# Reading substitutions at the interface of a minibinder and a DUF6916 protein

The target is a bacterial protein containing a DUF6916 domain. Its site is a surface of β-strands and neighboring loops, where hydrophobic side chains lie among polar and charged ones.

Target sequence: MQLMTLERFAGCLGQGFDVDLGATSVALTLSEARPLPQNGFATTMRQPFSLLFRSGSSVVLPQKIYRMTNATVGPIEIFIVPVARDRQGIVYQAIFN

The binder is a helical minibinder of 63 residues that meets the site mainly through its second and third helices and the loop between them.

Starting binder sequence: DKELLKKIKKLYKIAFKISAKAAFALHEIIMERFLDNEEISYKANYIFTNLLQKYQERKRRRQ

Structure prediction before any mutation:
């Protein structure tokens, strides 16, 4: 995979990512890009980081790798997991190690 | 709740010993169960992701 860095995604904060569901698509907004502490089970060559995406839809997408498109980074495949729900929608997290 | 997260981690480890499919199924159940508890859900997802990475590395080395 081409270089997937925290800095690249931080440049996309507030931008839409269209999730390809085949017959339909769902727009997610990149709401956070943050470094994560190293955990004791894995050693990585770089700082792990987290992305949070927000959907305004009440439909909870199941966890899986989705093909997404963003105007800045183009097409990308990201594993996302629903991690929170509130009145403004569903929050999904992707973790890069 | 540190004790709950330790138990969740143990369950993920057991599931990965069975199969990746079992681990993903367990993860979906855990995330749905704790969707309204951000502290647990965020940390559980981080734990799962790190264990998945280790599983994938071990699989590559054996192939």
């Amino acid at each position: 995979m081409q270089l997937m860095t925290l800095e690249r995604f931080a440049g996309c904060l507030g931008q839409g990512f269209d999730v390809d569901l085949g017959a339909t698509s769902v727009a997610l907004t990149l709401s956070e890009a943050r470094p994560l502490p190293q955990n004791g089970f894995a050693t990585t060559m770089r700082q792990p980081f987290s992305l949070l995406f927000r959907s305004g839809s009440s439909v909870v997408l199941p966890q899986k790798i989705y093909r997404m498109t963003n105007a800045t980074v183009g097409p990308i495949e990201i594993f996302i997991v629903p991690v929170a729900r509130d009145r403004q929608g569903i929050v999904y997290q992707a973790i890069f190690n | 709740d540190k004790e709950l997260l330790k138990k969740i981690k143990k369950l993920y480890k057991i599931a990965f010993k069975i199969s990746a499919k079992a681990a993903f199924a367990l993860h979906e159940i855990i995330m749905e169960r704790f969707l309204d508890n951000e502290e647990i859900s965020y940390k559980a997802n981080y734990i799962f992701t790190n264990l998945l990475q280790k599983y994938q590395e071990r699989k590559r080395r054996r192939q």

All structures and outcomes here come from computational predictions of the interface, and none is measured. Each step makes one or more substitutions in the template, meaning the best design so far. Substitutions always refer to binder residues.

## The two helices facing the strands

Step 1. With F24M in place, the binder is predicted to match the template, which stays unchanged. In helix 2, either residue rests against target F79 and hydrogen-bonds through its backbone to target Q63. Methionine apparently supplies a similar hydrophobic surface, so the aromatic ring seems dispensable.

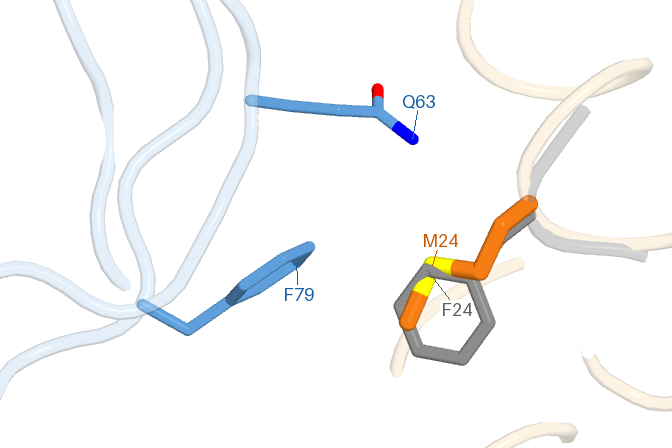
F24M beside target Q63 and F79, with the old side chain in gray, the new one in orange and target residues in blue. Only one of the repeated predictions is pictured each time, with dashes for its possible hydrogen bonds; the text follows the consensus of the predictions, so the two can differ.

Step 2. After D36Y+Y42F+N45W, the binder is expected to bind more loosely. In the template, loop residue D36 forms a salt bridge with target R85. On helix 3, binder Y42 covers target L52, V83 and Q93, while binder N45 hydrogen-bonds to that same glutamine. The variant cannot be placed reliably, and the lost charge, lost polar groups or added bulk could each contribute.

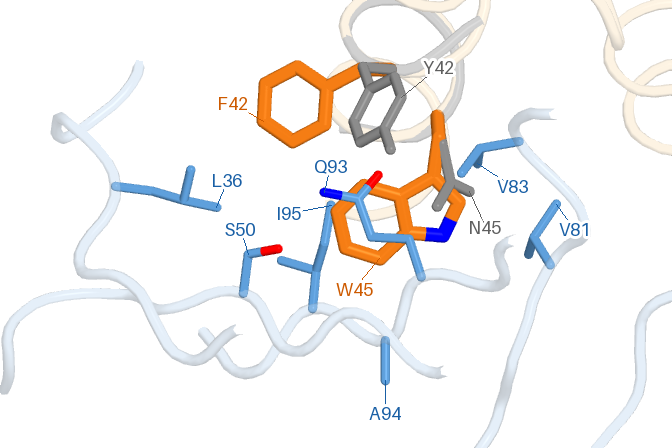
N45W and Y42F overlaid on the template's pose, near target V81, V83, Q93 and I95.

Step 3. Relative to the template, M31Y+Y46M+Q53N is predicted to disfavor complex formation. Binder M31 normally touches target V81 and V83, binder Y46 meets target L36 and I95 and bonds to the backbone of target P37, and binder Q53 bonds to target N97. No dependable pose emerges, and the effects of the three substitutions cannot be separated.

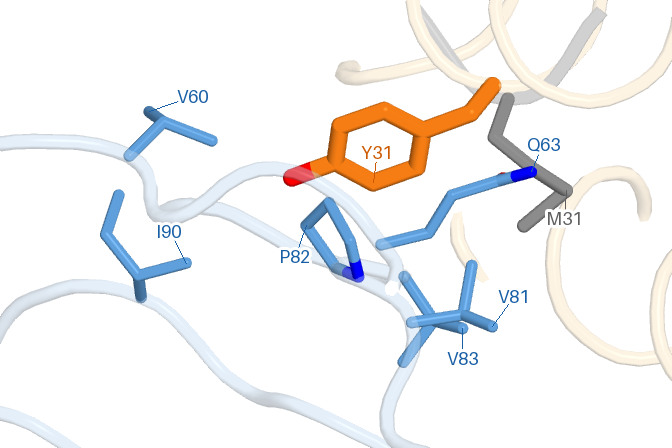
M31Y overlaid on the template's pose, near target Q63, V81, P82 and V83.

Step 4. With N50Q in place, the binder outperforms the template in the prediction and replaces it. On helix 3, N50 hydrogen-bonds to target N39 and N97. The longer glutamine gives up those bonds but still leans on target N39, and elsewhere binder L35 gains contact with target V60. A small shift in seating may help, though the local contacts do not explain the gain.

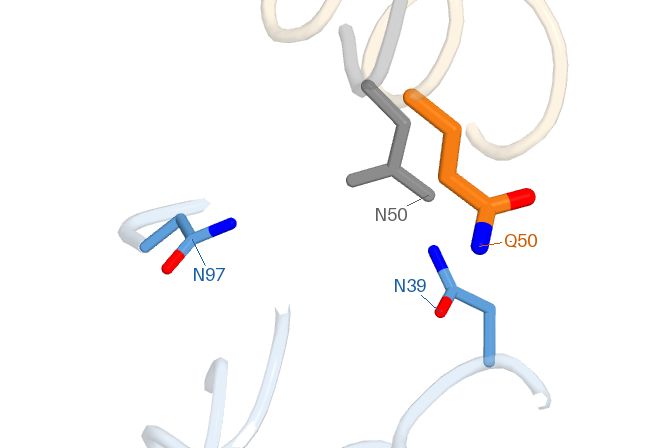
N50Q with target N39 and N97.

## Helix 2 and the connecting loop

Step 5. After E28D, the binder is predicted to bind less tightly. Binder E28, in helix 2, lies against target Q63, whereas the aspartate variant has no well-defined placement. The charge is preserved and the side chain is one carbon shorter, which suggests that reach matters, or perhaps glutamate's greater preference for helices.

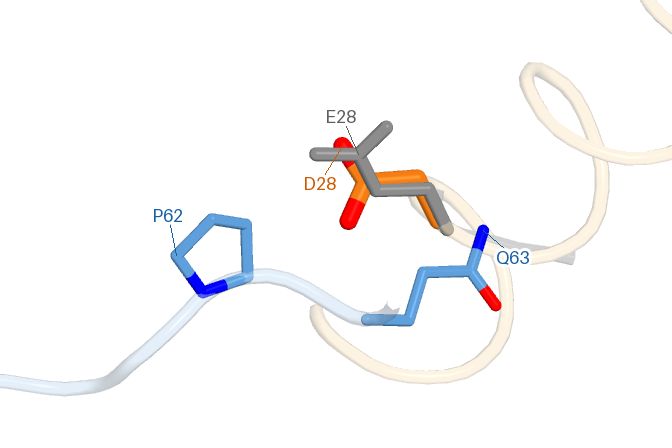
E28D with target P62 and Q63.

Step 6. Compared with the template, L35K strongly disfavors the modelled complex. From the binder's loop, L35 nestles among target V60, P82, V83, A84 and R85. The lysine variant's position is uncertain, but a positive charge would plausibly be costly on a largely nonpolar patch beside an arginine.

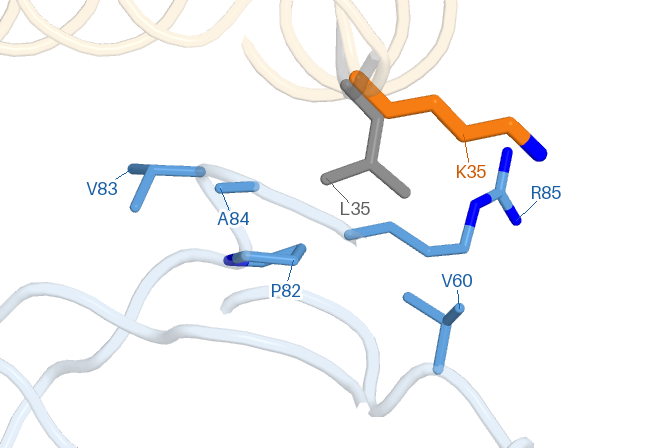
L35K overlaid on the template's pose, among target V60, P82, V83, A84 and R85.

Step 7. With E28N+L35I+Y42H in place, the binder is computed to fall far below the template. These substitutions shorten the side chain facing target Q63, reshape the loop's leucine and put a smaller, more polar ring at the position facing target L52 and V83. With no trustworthy structure, the loss cannot be assigned to any one of them.

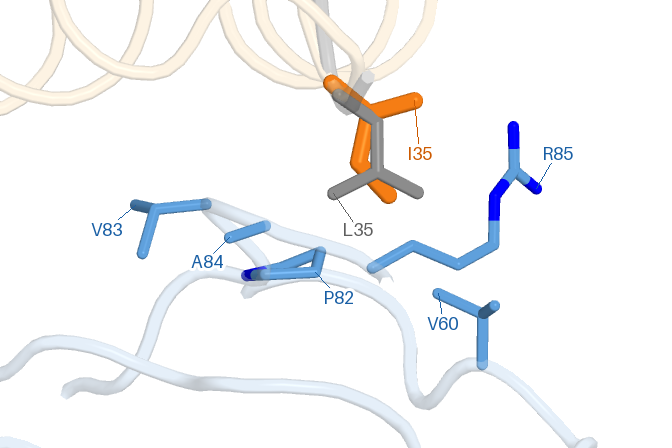
L35I with target V60, P82, V83, A84 and R85.

## Along helix 3

Step 8. After T49M, the binder is predicted to bind much more tightly, and this variant becomes the template. Threonine touches only target I95, while methionine reaches target F79 as well. The longer, flexible side chain probably covers hydrophobic surface that threonine leaves open. Nearby, contact with target F41 passes from binder K54 to binder Q53.

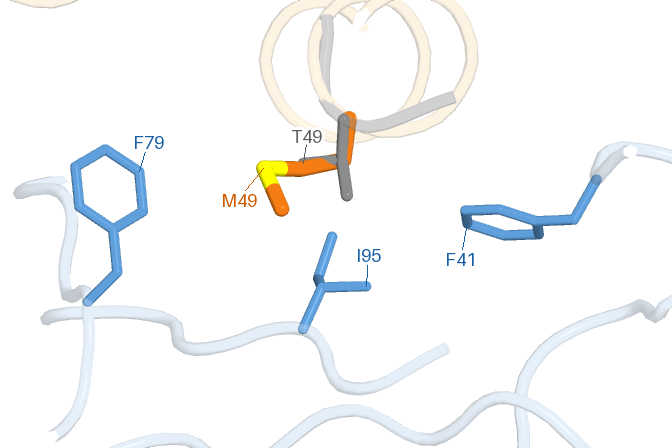
T49M with target F41, F79 and I95.

Step 9. Relative to the template, K54E is expected to disfavor complex formation, so lysine stays. It only grazes target A42, and glutamate makes no lasting contact, although binder Q53 gains a hydrogen bond to target N97. These contacts leave the decline unexplained.

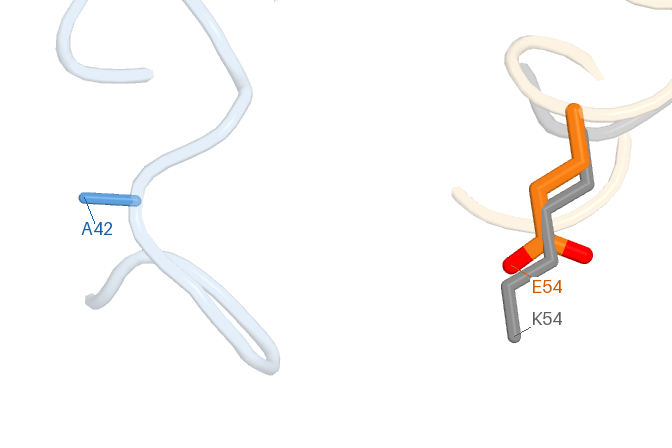
K54E with target A42.

Step 10. With L35A+M49Y+Q53L in place, the binder is predicted to underperform the template by a wide margin, and its pose is unresolved. Alanine removes most of the loop's leucine side chain, and tyrosine puts a rigid ring where methionine fits against target F79 and I95. Leucine cannot reproduce the side-chain hydrogen bond from binder Q53 to the backbone of target A42. Any of these could matter.

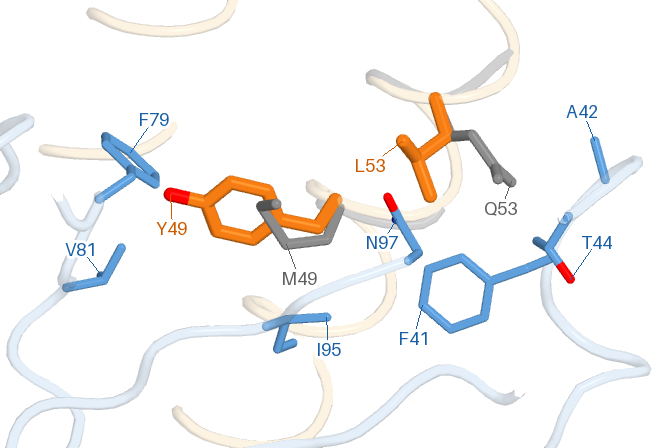
M49Y and Q53L overlaid on the template's pose, near target F41, A42, F79, I95 and N97.

Step 11. After Y42Q+Q50N+K54E, the binder is expected to bind more tightly, and all three substitutions enter the template. Binder Q42 keeps tyrosine's contacts with target L52, V83 and Q93 and adds hydrogen bonds to target R34 and Q93. Binder position 50, back to asparagine, trades its latest contacts, with target G40 and F41, for a bond to target N97. Binder E54 has no stable partner.

Elsewhere, binder L35 gains a backbone-to-backbone hydrogen bond with target R85, and binder N45 and Y46 reach target I95 and P48, respectively. Binder M31 loses target V83, and binder Q53 loses target F41. The new bonds from Q42 are an appealing explanation, since K54E alone fares worse and Q50N undoes an earlier gain, but no variant isolates Y42Q.

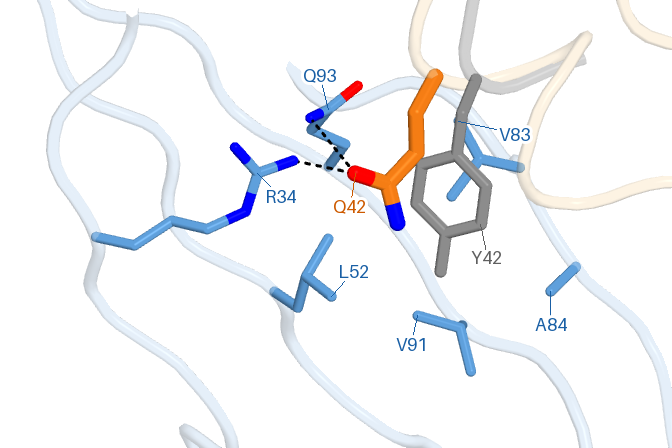
Y42Q with target R34, L52, V83 and Q93.

## Around the target's V81 to R85 strand

Step 12. Relative to this template, L35K is predicted to disfavor complex formation strongly. Leucine now lies along target P82 through R85, with its backbone bonded to the arginine's. Lysine again yields no reliable arrangement, so the apparent need for a nonpolar side chain holds in both backgrounds.

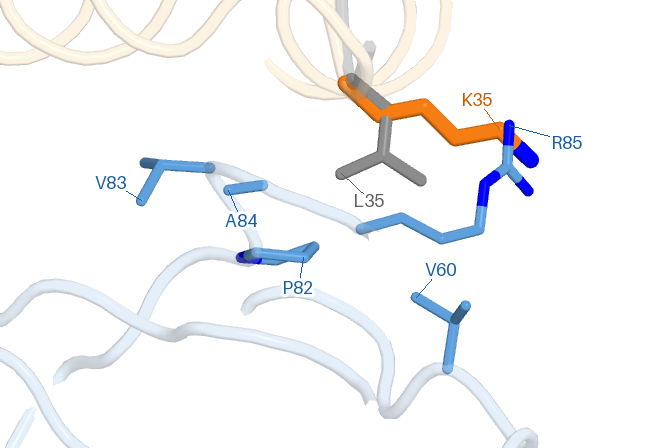
L35K superimposed on the template's pose, beside target V60 and P82 through R85.

Step 13. With M31Y in place, the modelled binder does far worse than the template. Methionine extends from helix 2 onto target V81, while the tyrosine variant cannot be positioned with confidence. A broad, stiff ring may not fit a space that accommodates a slender chain.

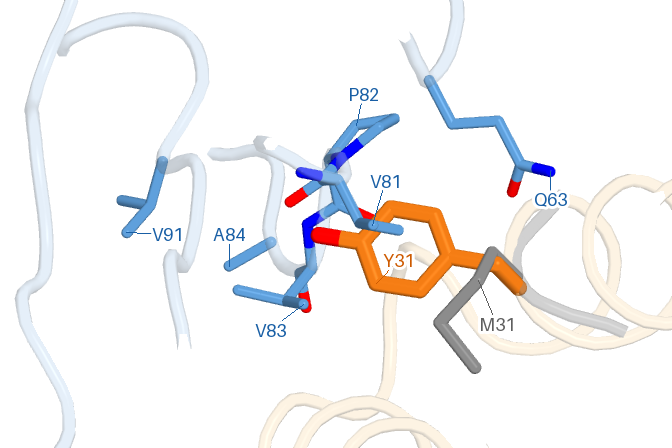
M31Y superimposed on the template's pose, beside target Q63, V81, P82 and V83.

Step 14. After H27N+L35K+Q42E, the binder is expected to bind far more loosely, with no settled pose. Binder H27 only brushes target Q63 and V81, whereas binder L35 and Q42 are closely engaged. L35K causes a large decline alone and could account for this one, so the step says little about the other substitutions.

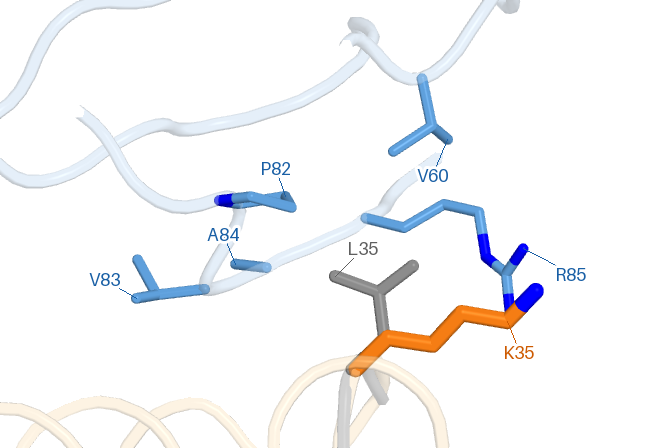
L35K laid onto the template's pose, near target V60, P82, V83, A84 and R85.

Step 15. Compared with the template, L35I is computed to disfavor the complex sharply, leaving its geometry uncertain. Isoleucine matches leucine in size and is similarly hydrophobic, but it branches closer to the backbone. That may spoil the fit along target P82 through R85 or alter the binder's loop, so shape appears to matter along with hydrophobicity.

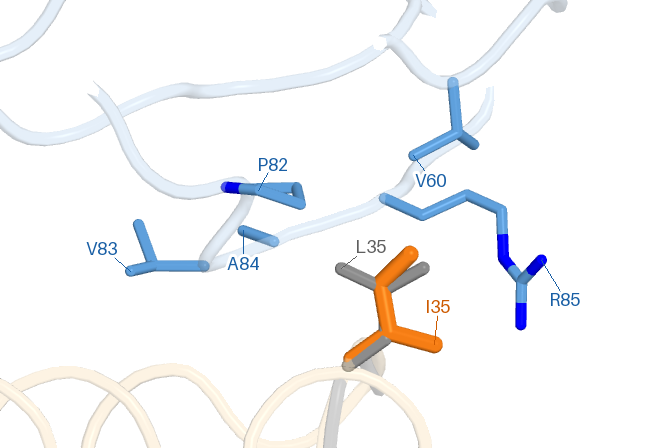
L35I laid onto the template's pose, near target V60 and P82 through R85.

## The target's glutamines, Q93 and Q63

Step 16. With N45M in place, the binder is predicted to underperform the template greatly. From helix 3, asparagine touches target V81 and I95 and hydrogen-bonds to target Q93. Methionine contacts all of these and target F79 too, but loses the bond. Covering a polar group without giving it a partner may cost more than the added packing returns.

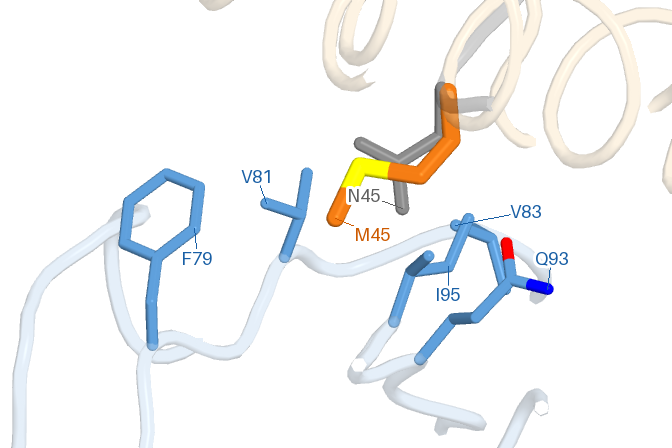
N45M with target F79, V81, Q93 and I95.

Step 17. After Q42E, predicted binding is much weaker, and no convincing pose is found. Glutamate might seem a natural partner for target R34, but the template's glutamine also bonds to target Q93 and rests on target L52 and V83. A carboxylate cannot donate hydrogen bonds and is probably harder to bury against those nonpolar neighbors.

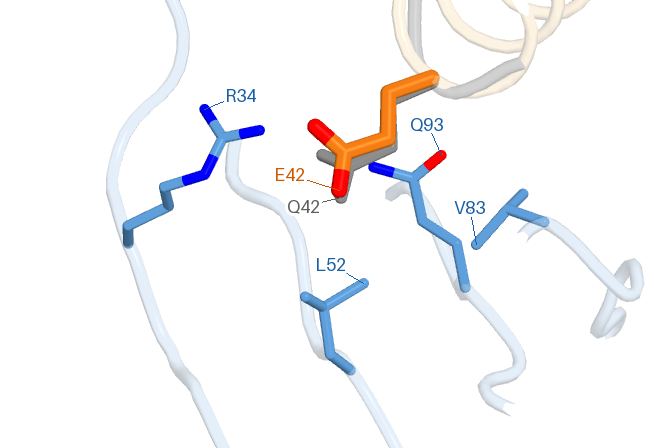
Q42E overlaid on the template's pose, near target R34, L52, V83 and Q93.

Step 18. Relative to the template, E28L is expected to disfavor complex formation heavily. Glutamate lies against target Q63, and the leucine variant has no secure placement. Together with E28D, this suggests a need for both length and a polar tip, although that modest contact hardly explains so large a loss.

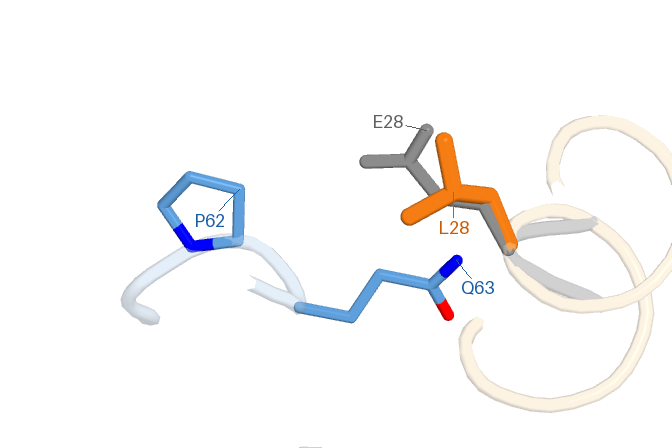
E28L overlaid on the template's pose, near target P62 and Q63.

## The whole interface

The best design overall is the template from step 11, which is predicted to bind far better than the start. It carries Y42Q+T49M+K54E, with position 50 back at its original asparagine.

Final binder sequence: DKELLKKIKKLYKIAFKISAKAAFALHEIIMERFLDNEEISQKANYIFMNLLQEYQERKRRRQ

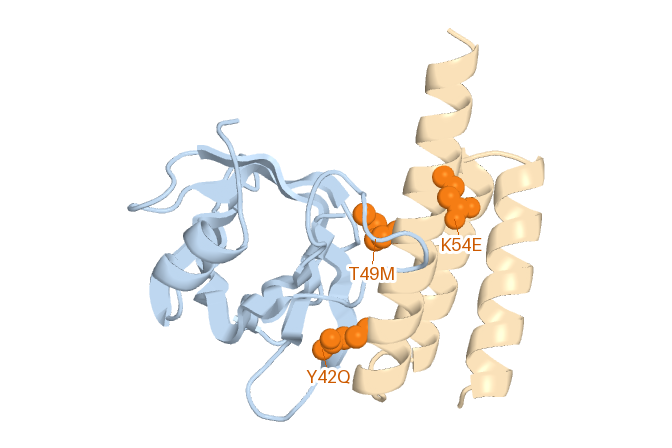
The whole final complex, with the target in pale blue, the binder in pale orange and the side chains that differ from the start as orange spheres.

The predictions favor closely fitting hydrophobic side chains over the target's strands: binder L35 along target P82 through R85, binder M31 on target V81, and binder M49 across target F79 and I95. Binder position 24 accepts either phenylalanine or methionine. Around target Q93, they favor neutral amides, with binder N45 and Q42 both bonding to it and Q42 also reaching target R34. Glutamate is preferred at binder position 28, beside target Q63. The best design also retains the salt bridge from binder D36 and the hydrogen bonds from binder S41, Y46 and Q53, though none of these is tested alone.

The substitutions to avoid, by these predictions, put a positive charge or a β-branch at binder position 35, a bulky ring at 31, an acid at 42, a nonpolar chain at 45, or a shorter or nonpolar residue at 28. This target appears to reward added hydrophobic coverage where the shape fits and its polar groups keep their partners.